# Fitting a nanobody to a pilus formation protein

A proline sits in the middle of this site, on a strand flanked by alanines, glycines and a few polar side chains. Its ring offers a small nonpolar surface, and its backbone carbonyl can accept hydrogen bonds. The target is a pilus formation protein N-terminal domain-containing protein from a Magnetococcales bacterium, and the binder is a nanobody. All structures and effects described here are computed, not measured by experiment.

Target sequence: MISVTQKIRAGLAVLVIGMGSARADGVLTPAHGGKMVESHGQRLELTVRESTVDLFLADHGNQPISAMGATGKVVFLVNGKRVETAINPAGENRLSGNAPEAVTGFSSAVITVERDGKPLSARISATH

Starting nanobody: EVQLVESGGGLVQAGGSLRLSCVASGISLNGYANAWYRQPPGNERDWVATIYKGSKNYADSVKGRFTVSRDNAKNTLYLQMNSLEPEDTATYYCWDGYNKIWGQGTLVTVSS

In silico complex, binder last:
């Protein structure tokens, strides 16, 4: 899935496994106030504001991965109803889209990101 | 043959306007995400705007000055660029999200 475009950040994500576990208490802190999930060495941060859906792509070390050339979708479960939205490049490491209805109250979200024919999938449960 | 061809670039004075076109052949743009990117001289390609089913998003640096649109009958993506600034100087590329293909680019030079 890593394309020529992703070379911009993926090299930094060679993911020097840090020697110390004390990298920083803030390494796992969401950069955009969203919900985070890790899948296959990549971190995804999902934010929702009413029907606006943003997904931020990062490597395991929380370094941004360019969203150029990527597409994706998020399927939300909201009050027992599935709500699907496409997300598309919106600058830097962000994919963005608008759901057909508000999704701020979702109980779960299934995220799929595709670049160069290789999908990456992850699930977020709304805890808190 | 599947391709995207940009046109409409050129030299323009600061404050001026240009309209870029991206004509698709061999594929349909209807129903898919399309985007404009730009590559300033000596820099990486930066996102400018995306359109998907009528929804439009813009980079902060161009919001209010640029408008992305699509004419499905002509299979053409447009970028209307108003109030151009020297910092808008770049090669502009269109992108189709379904086929994951890029155009060859059209150069825009904004002089002071």

Residues are numbered sequentially along each chain, not by an antibody scheme.

The proline is the target's P89. In the starting model, binder W47 and T50 hydrogen-bond to its backbone, and W47 and W95 rest against the residue. To one side, the binder's Y37, R45 and W102 gather around target M68. To the other, CDR2 reaches target A86 and N98. Each mutant is built on the running best and compared with it, beginning with this design.

## The strands around P89

The first mutant is Y52→W/K100→I. Binder Y52, in CDR2, lies against target A86, while K100, in CDR3, leans on target T71 and hydrogen-bonds to it. The predicted effect is strongly negative, and the nanobody cannot be placed reliably. Isoleucine cannot make lysine's hydrogen bond, and tryptophan may be too broad for the space beside A86. Either could be responsible.

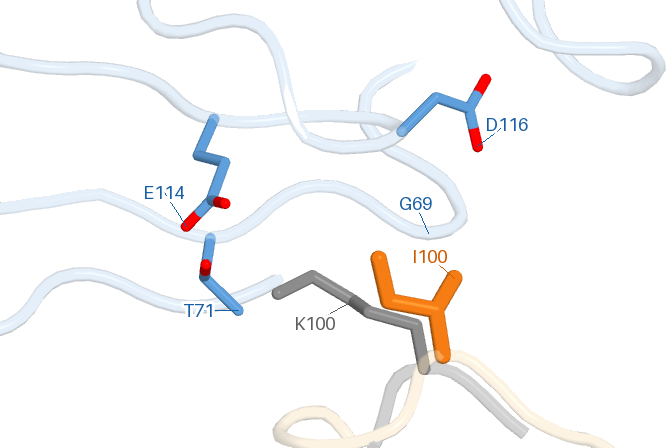
K100→I overlaid on the starting pose near target T71 and E114, with the old side chain gray, the new one orange and target residues blue. Here and below, any dashes link polar atoms that lie close in one sampled model; only those that persist from model to model count as bonds in the text.

Next comes A33→M/N57→T. Binder A33, in CDR1, sits against target N88, and N57, in CDR2, has no lasting contact. The pair is predicted to be severely damaging, leaving no trustworthy pose. An alanine that already reaches the target probably has little room to grow into methionine, although the threonine's share is unknown.

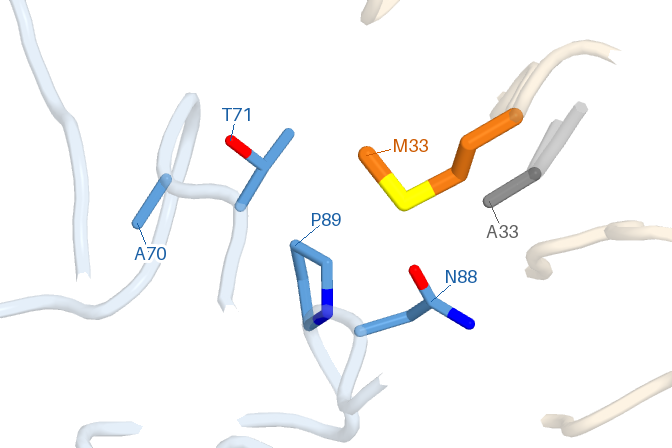
A33→M beside target T71, N88 and P89.

T50→N/Y52→W alters two CDR2 residues, the threonine bonded to the target's P89 backbone and the tyrosine on A86. It is predicted to impair binding greatly, and no clear arrangement emerges. Asparagine can donate a hydrogen bond, but its reach and geometry differ from threonine's. Tryptophan at 52, shared with the first mutant, is an equally plausible cause.

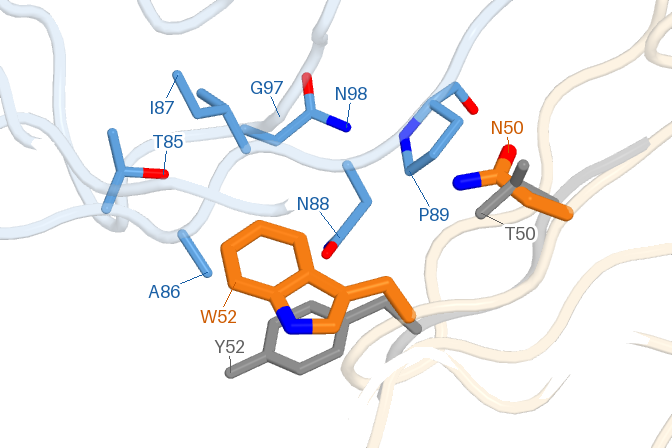
T50→N/Y52→W overlaid on the starting pose along target A86, N88 and P89.

In A33→K/T50→L, the binder residues touching target N88 and the P89 backbone change together. Again the predicted effect is strongly negative, with the docking left uncertain. Leucine has no hydroxyl to offer the backbone, and lysine puts a long, charged chain where a methyl group fitted.

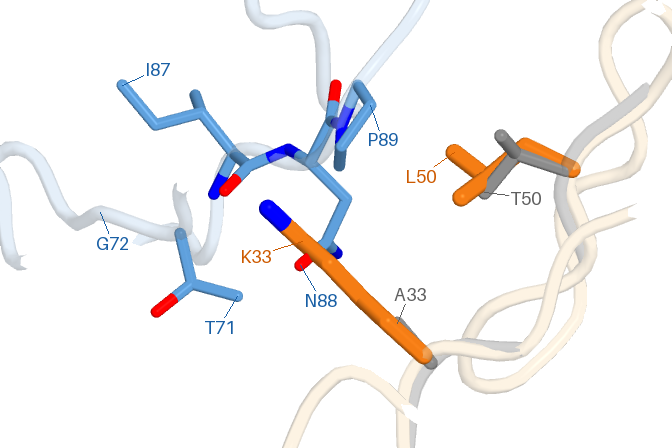
A33→K/T50→L overlaid on the starting pose near target T71, N88 and P89.

Y52→L/N57→S replaces the binder's ring on target A86 and shortens the unengaged asparagine. The mutant is predicted to be highly damaging and has no dependable pose. Leucine is nonpolar, but its branched shape may cover the alanine less well than a flat ring does.

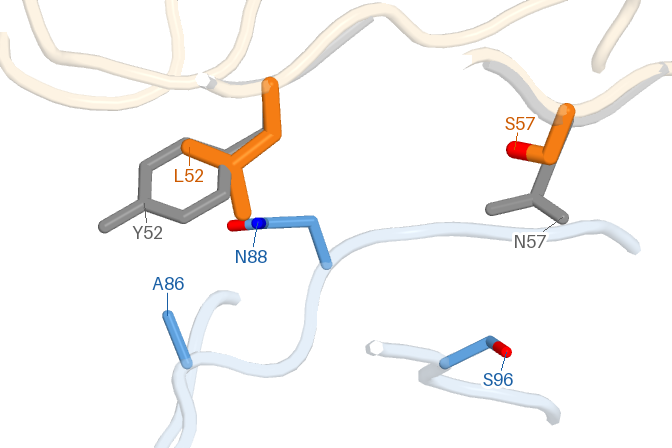
Y52→L/N57→S overlaid on the starting pose near target A86, N88 and S96.

## CDR2 and the base of CDR3

N57→D/G97→L involves two binder residues with little direct contact: N57 has none that persists, and G97, in CDR3, only grazes target T71. A large impairment of binding is predicted, and the complex is not reliably modelled. Glycine may supply clearance or a backbone conformation that leucine cannot, and the new negative charge at 57 could also contribute.

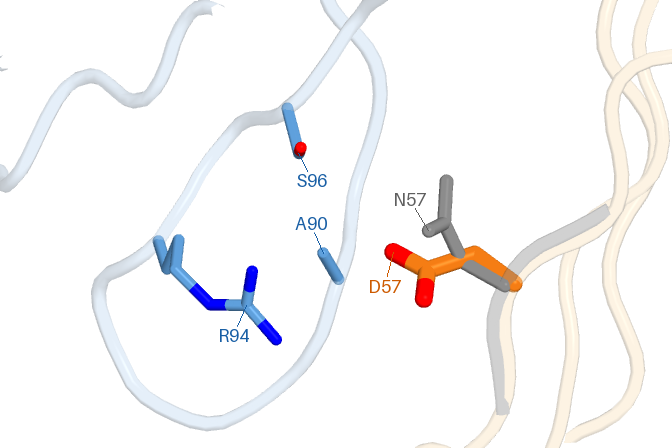
N57→D overlaid on the starting pose near target A90, R94 and S96.

With Y52→S/S55→T, the binder residues at stake are the ring on target A86 and the CDR2 serine that hydrogen-bonds to target N98. This mutant is predicted to impair binding. The nanobody shifts, so that S52 merely brushes target N88 and T55 skims target G97 and N98, while binder N57 comes to rest on A90. That one gain apparently does not repay the loss of both original contacts.

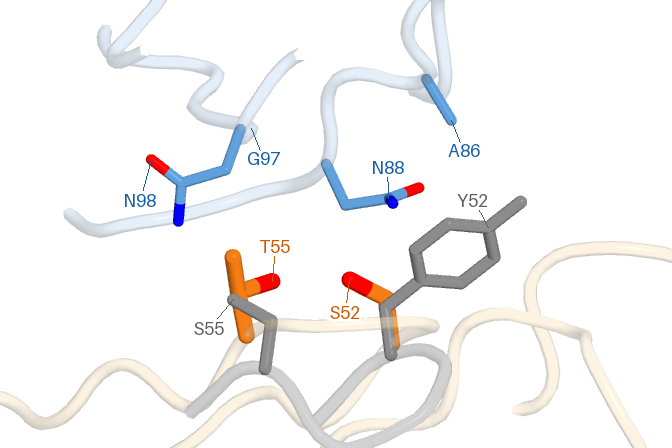
Y52→S/S55→T with target A86, N88, G97 and N98.

W95→T/G97→S changes the binder's CDR3, where W95 spans target G69, T71 and P89 and the glycine lightly meets T71. The predicted effect is heavily negative, without a credible pose. Threonine is far too small to cover the same surface, which makes loss of the tryptophan the likelier cause.

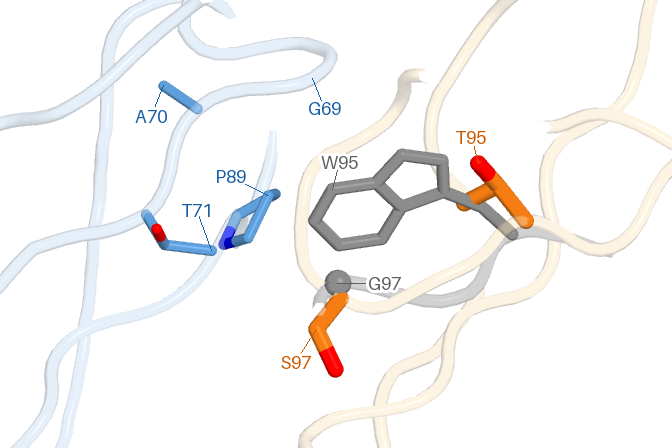
W95→T/G97→S overlaid on the starting pose near target G69, T71 and P89.

N57→L/G97→L puts leucine at both the binder's unengaged CDR2 position and its glycine beside target T71. It is predicted to be very damaging, and the nanobody's position is unresolved. Two different residues at 57 have now given this result alongside L97, so suspicion falls on bulk at 97.

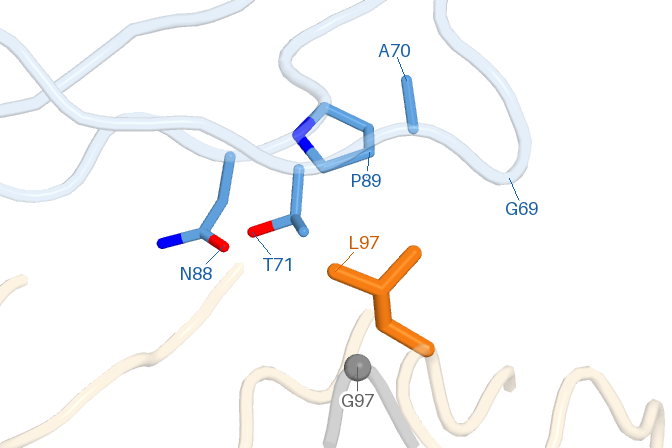
G97→L near target G69, T71 and P89.

Y52→K/W95→N exchanges two binder aromatics, one on target A86 and one across G69, T71 and P89. Binding is predicted to suffer badly, and no convincing complex forms in the model. A flexible lysine and a small amide are probably poor replacements for rings lying on largely nonpolar surfaces.

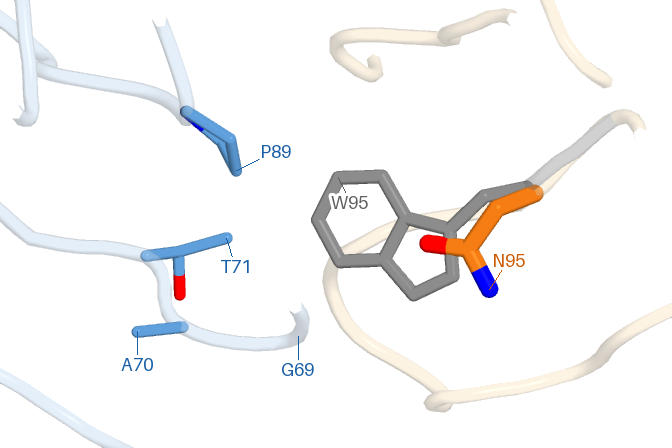
W95→N overlaid on the starting pose near target G69, T71 and P89.

## The rim by target N98 and the neighbouring loops

Y52→F/S55→K removes the hydroxyl from the binder's ring on target A86 and replaces the serine bonded to target N98. The predicted effect is negative. F52 still covers A86, K55 both touches and hydrogen-bonds to N98, and binder N57 picks up A90. However, binder W47 loses its hydrogen bond to the P89 backbone, so the added contact at the rim may come at the expense of the centre.

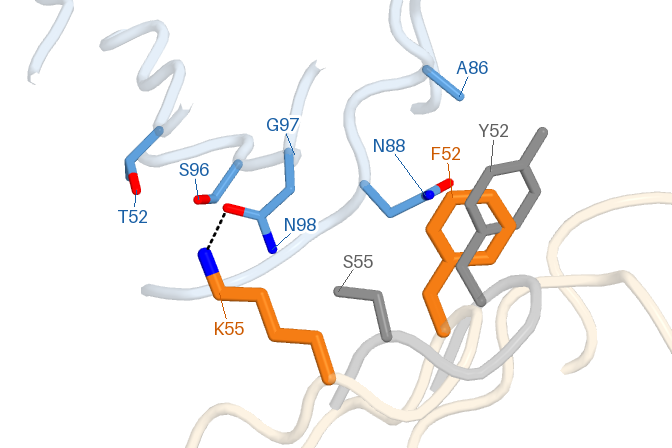
Y52→F/S55→K with target A86, G97 and N98.

The next mutant, S55→Q/N57→Y, takes the same binder serine, with its bond to target N98, and the nearby unengaged asparagine. It is predicted to improve binding and becomes the running best. Q55 lies against target N98 and hydrogen-bonds to its backbone. Y57 settles on A90 and S96 and also bonds to N98. The longer side chains seem to extend the interface onto the neighbouring strand, though their contributions cannot be separated.

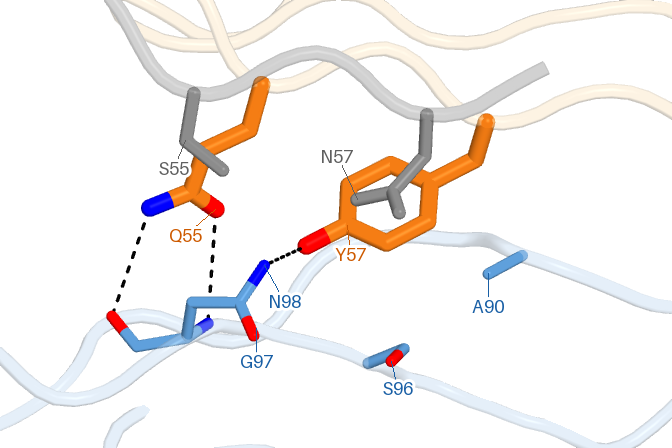
S55→Q/N57→Y with target A90, S96, G97 and N98.

N34→S/Y98→N changes a binder residue at the end of CDR1 and another in CDR3, neither in regular contact with the target. The pair is predicted to be advantageous, and both substitutions are carried forward. The new residues make no lasting contact either, so the contacts do not explain the gain.

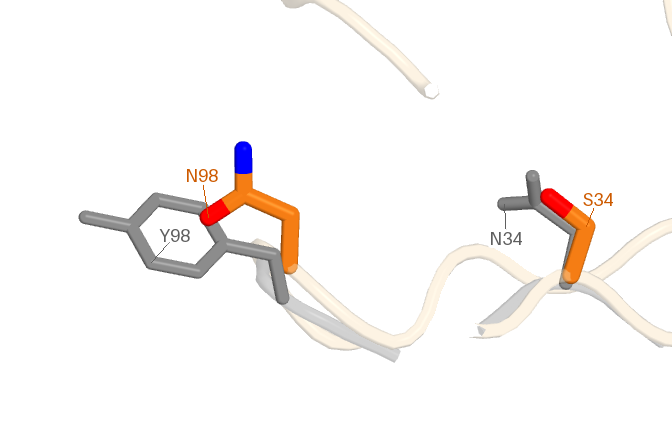
N34→S/Y98→N on the binder, with no target residue close enough to be drawn.

## The central contacts and their CDR2 border

A33→L/W95→F revisits the binder's alanine on target N88 and its tryptophan over G69, T71 and P89. The predicted effect is sharply negative, and the pose becomes unreliable. Phenylalanine stays aromatic but covers less ground, while leucine may crowd N88. Moving bulk from one position to the other does not seem to preserve the fit.

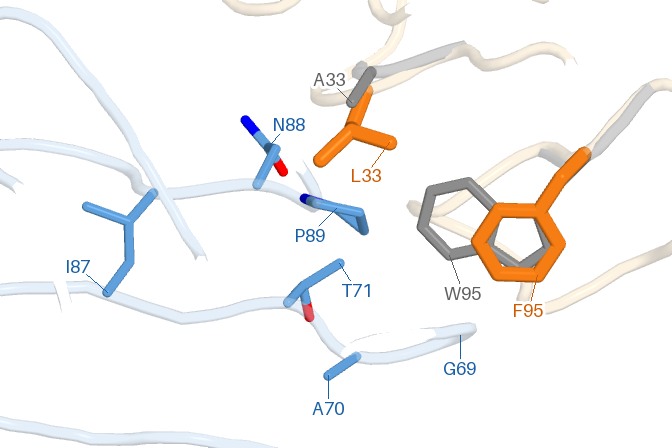
A33→L/W95→F overlaid on the running best's pose near target G69, T71, N88 and P89.

G54→T/Y57→L pairs a binder CDR2 glycine that has no stable contact with the tyrosine that meets target A90, S96 and N98. This mutant is predicted to improve binding and takes over as the running best. T54 stays clear of the target, and L57 only brushes P89, A90 and S96, giving up the tyrosine's hydrogen bond. Binder Q55 now leans on target G97 instead of N98.

The contacts offer no obvious reason for the gain, though the CDR2 loop may sit more comfortably. Leucine at 57 is evidently acceptable here, which adds to the suspicion against L97 in the earlier N57→L/G97→L mutant.

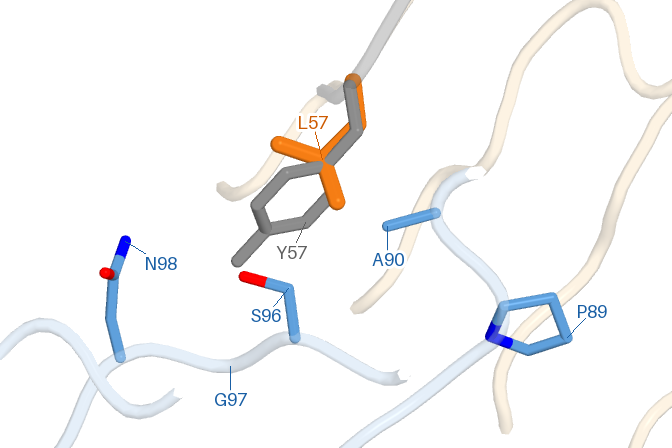
Y57→L beside target P89, A90 and S96.

T50→P/W95→Y touches two of the binder's links to target P89, the threonine's hydrogen bond and the tryptophan that also covers G69 and T71. It is predicted to be severely damaging, with no secure placement. Proline cannot donate the bond and may distort the binder's strand, and tyrosine has a smaller ring system than tryptophan.

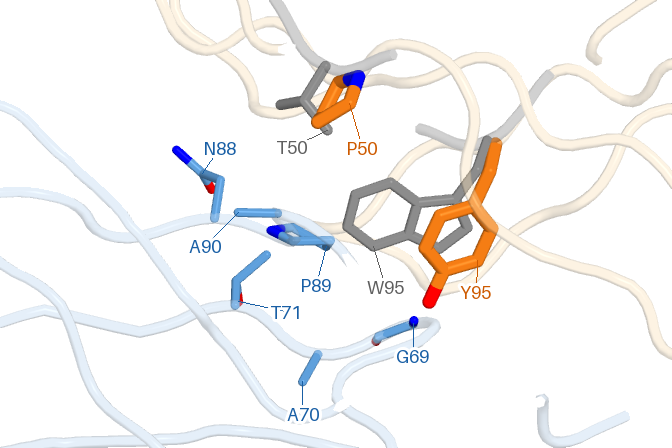
T50→P/W95→Y overlaid on the running best's pose near target G69, T71 and P89.

In T50→L/Q55→N, the binder's threonine bonded to the P89 backbone changes along with the glutamine resting on target G97. The mutant is predicted to impair binding drastically and yields no reliable pose. As in the earlier mutant carrying L50, the lost hydroxyl is a likely cause, although asparagine's shorter reach may add to it.

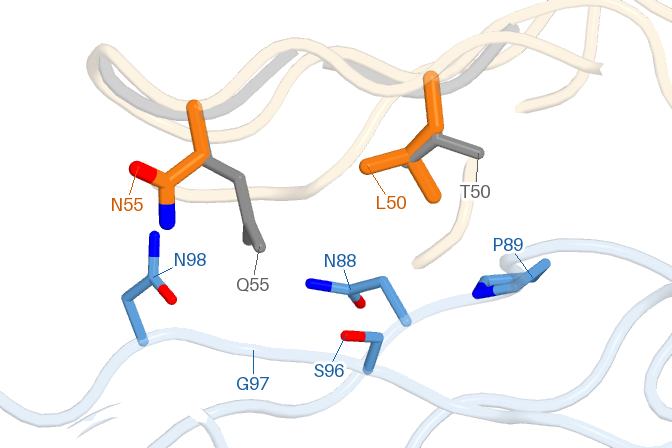
T50→L/Q55→N overlaid on the running best's pose near target P89, G97 and N98.

L57→V/G97→S alters two light contacts, the binder's leucine near target P89, A90 and S96 and its glycine near T71. The predicted effect is negative, so neither substitution is kept. V57 grazes only A90, and S97 still just reaches T71. Valine may be too short, or serine may constrain CDR3. The pose does survive with S97, suggesting that W95→T was the main problem when those two were combined.

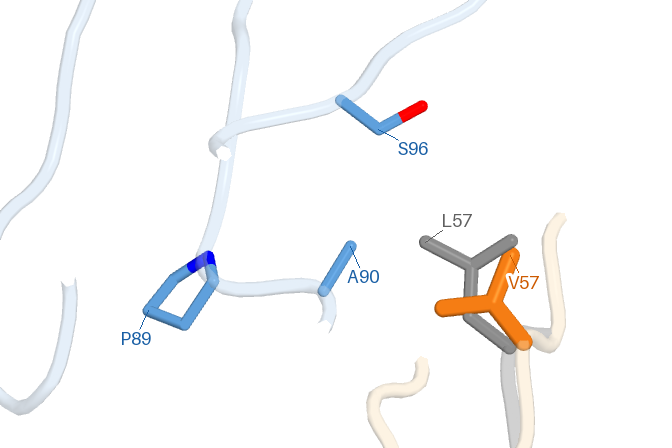
L57→V beside target P89, A90 and S96.

## The whole interface

The best design overall carries N34→S/G54→T/S55→Q/N57→L/Y98→N. It is predicted to bind far better than the starting nanobody, and its interface is modelled with confidence.

Final nanobody: EVQLVESGGGLVQAGGSLRLSCVASGISLNGYASAWYRQPPGNERDWVATIYKTQKLYADSVKGRFTVSRDNAKNTLYLQMNSLEPEDTATYYCWDGNNKIWGQGTLVTVSS

The central contacts are largely those of the start. Binder K100, though unchanged, now also forms a salt bridge with target E114, a contact that cannot be assigned to any one substitution.

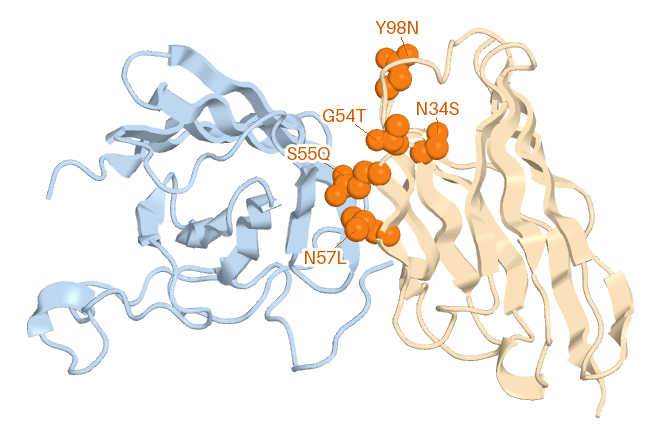
The final complex, with the target pale blue, the binder pale orange and side chains that differ from the start as orange spheres.

## What this target wants

The predictions favor a binder that holds the target's P89 with both hydrogen bonds and a broad ring. That means threonine at 50 and tryptophan at 47 for the backbone, and tryptophan at 95 to span G69, T71 and P89. Around this centre, they favor a small alanine at 33 against target N88, tyrosine at 52 over A86, and lysine at 100 reaching T71 and E114. Binder Y37, R45 and W102 cradle target M68, but they and W47 are never varied, so their importance rests on the modelled contacts alone.

The room for predicted improvement lies at the CDR2 rim and at positions without direct contact. A long, neutral glutamine suits 55, facing target G97, and leucine or tyrosine suits 57, near A90 and S96. Binder S34, T54 and N98 belong to the favored design for reasons the contacts leave open.

The predictions argue against enlarging binder A33 or G97, replacing T50, or swapping out the aromatics at 52 and 95. Because every mutant changes two residues, these preferences describe patterns across pairs, and none is established for a single substitution.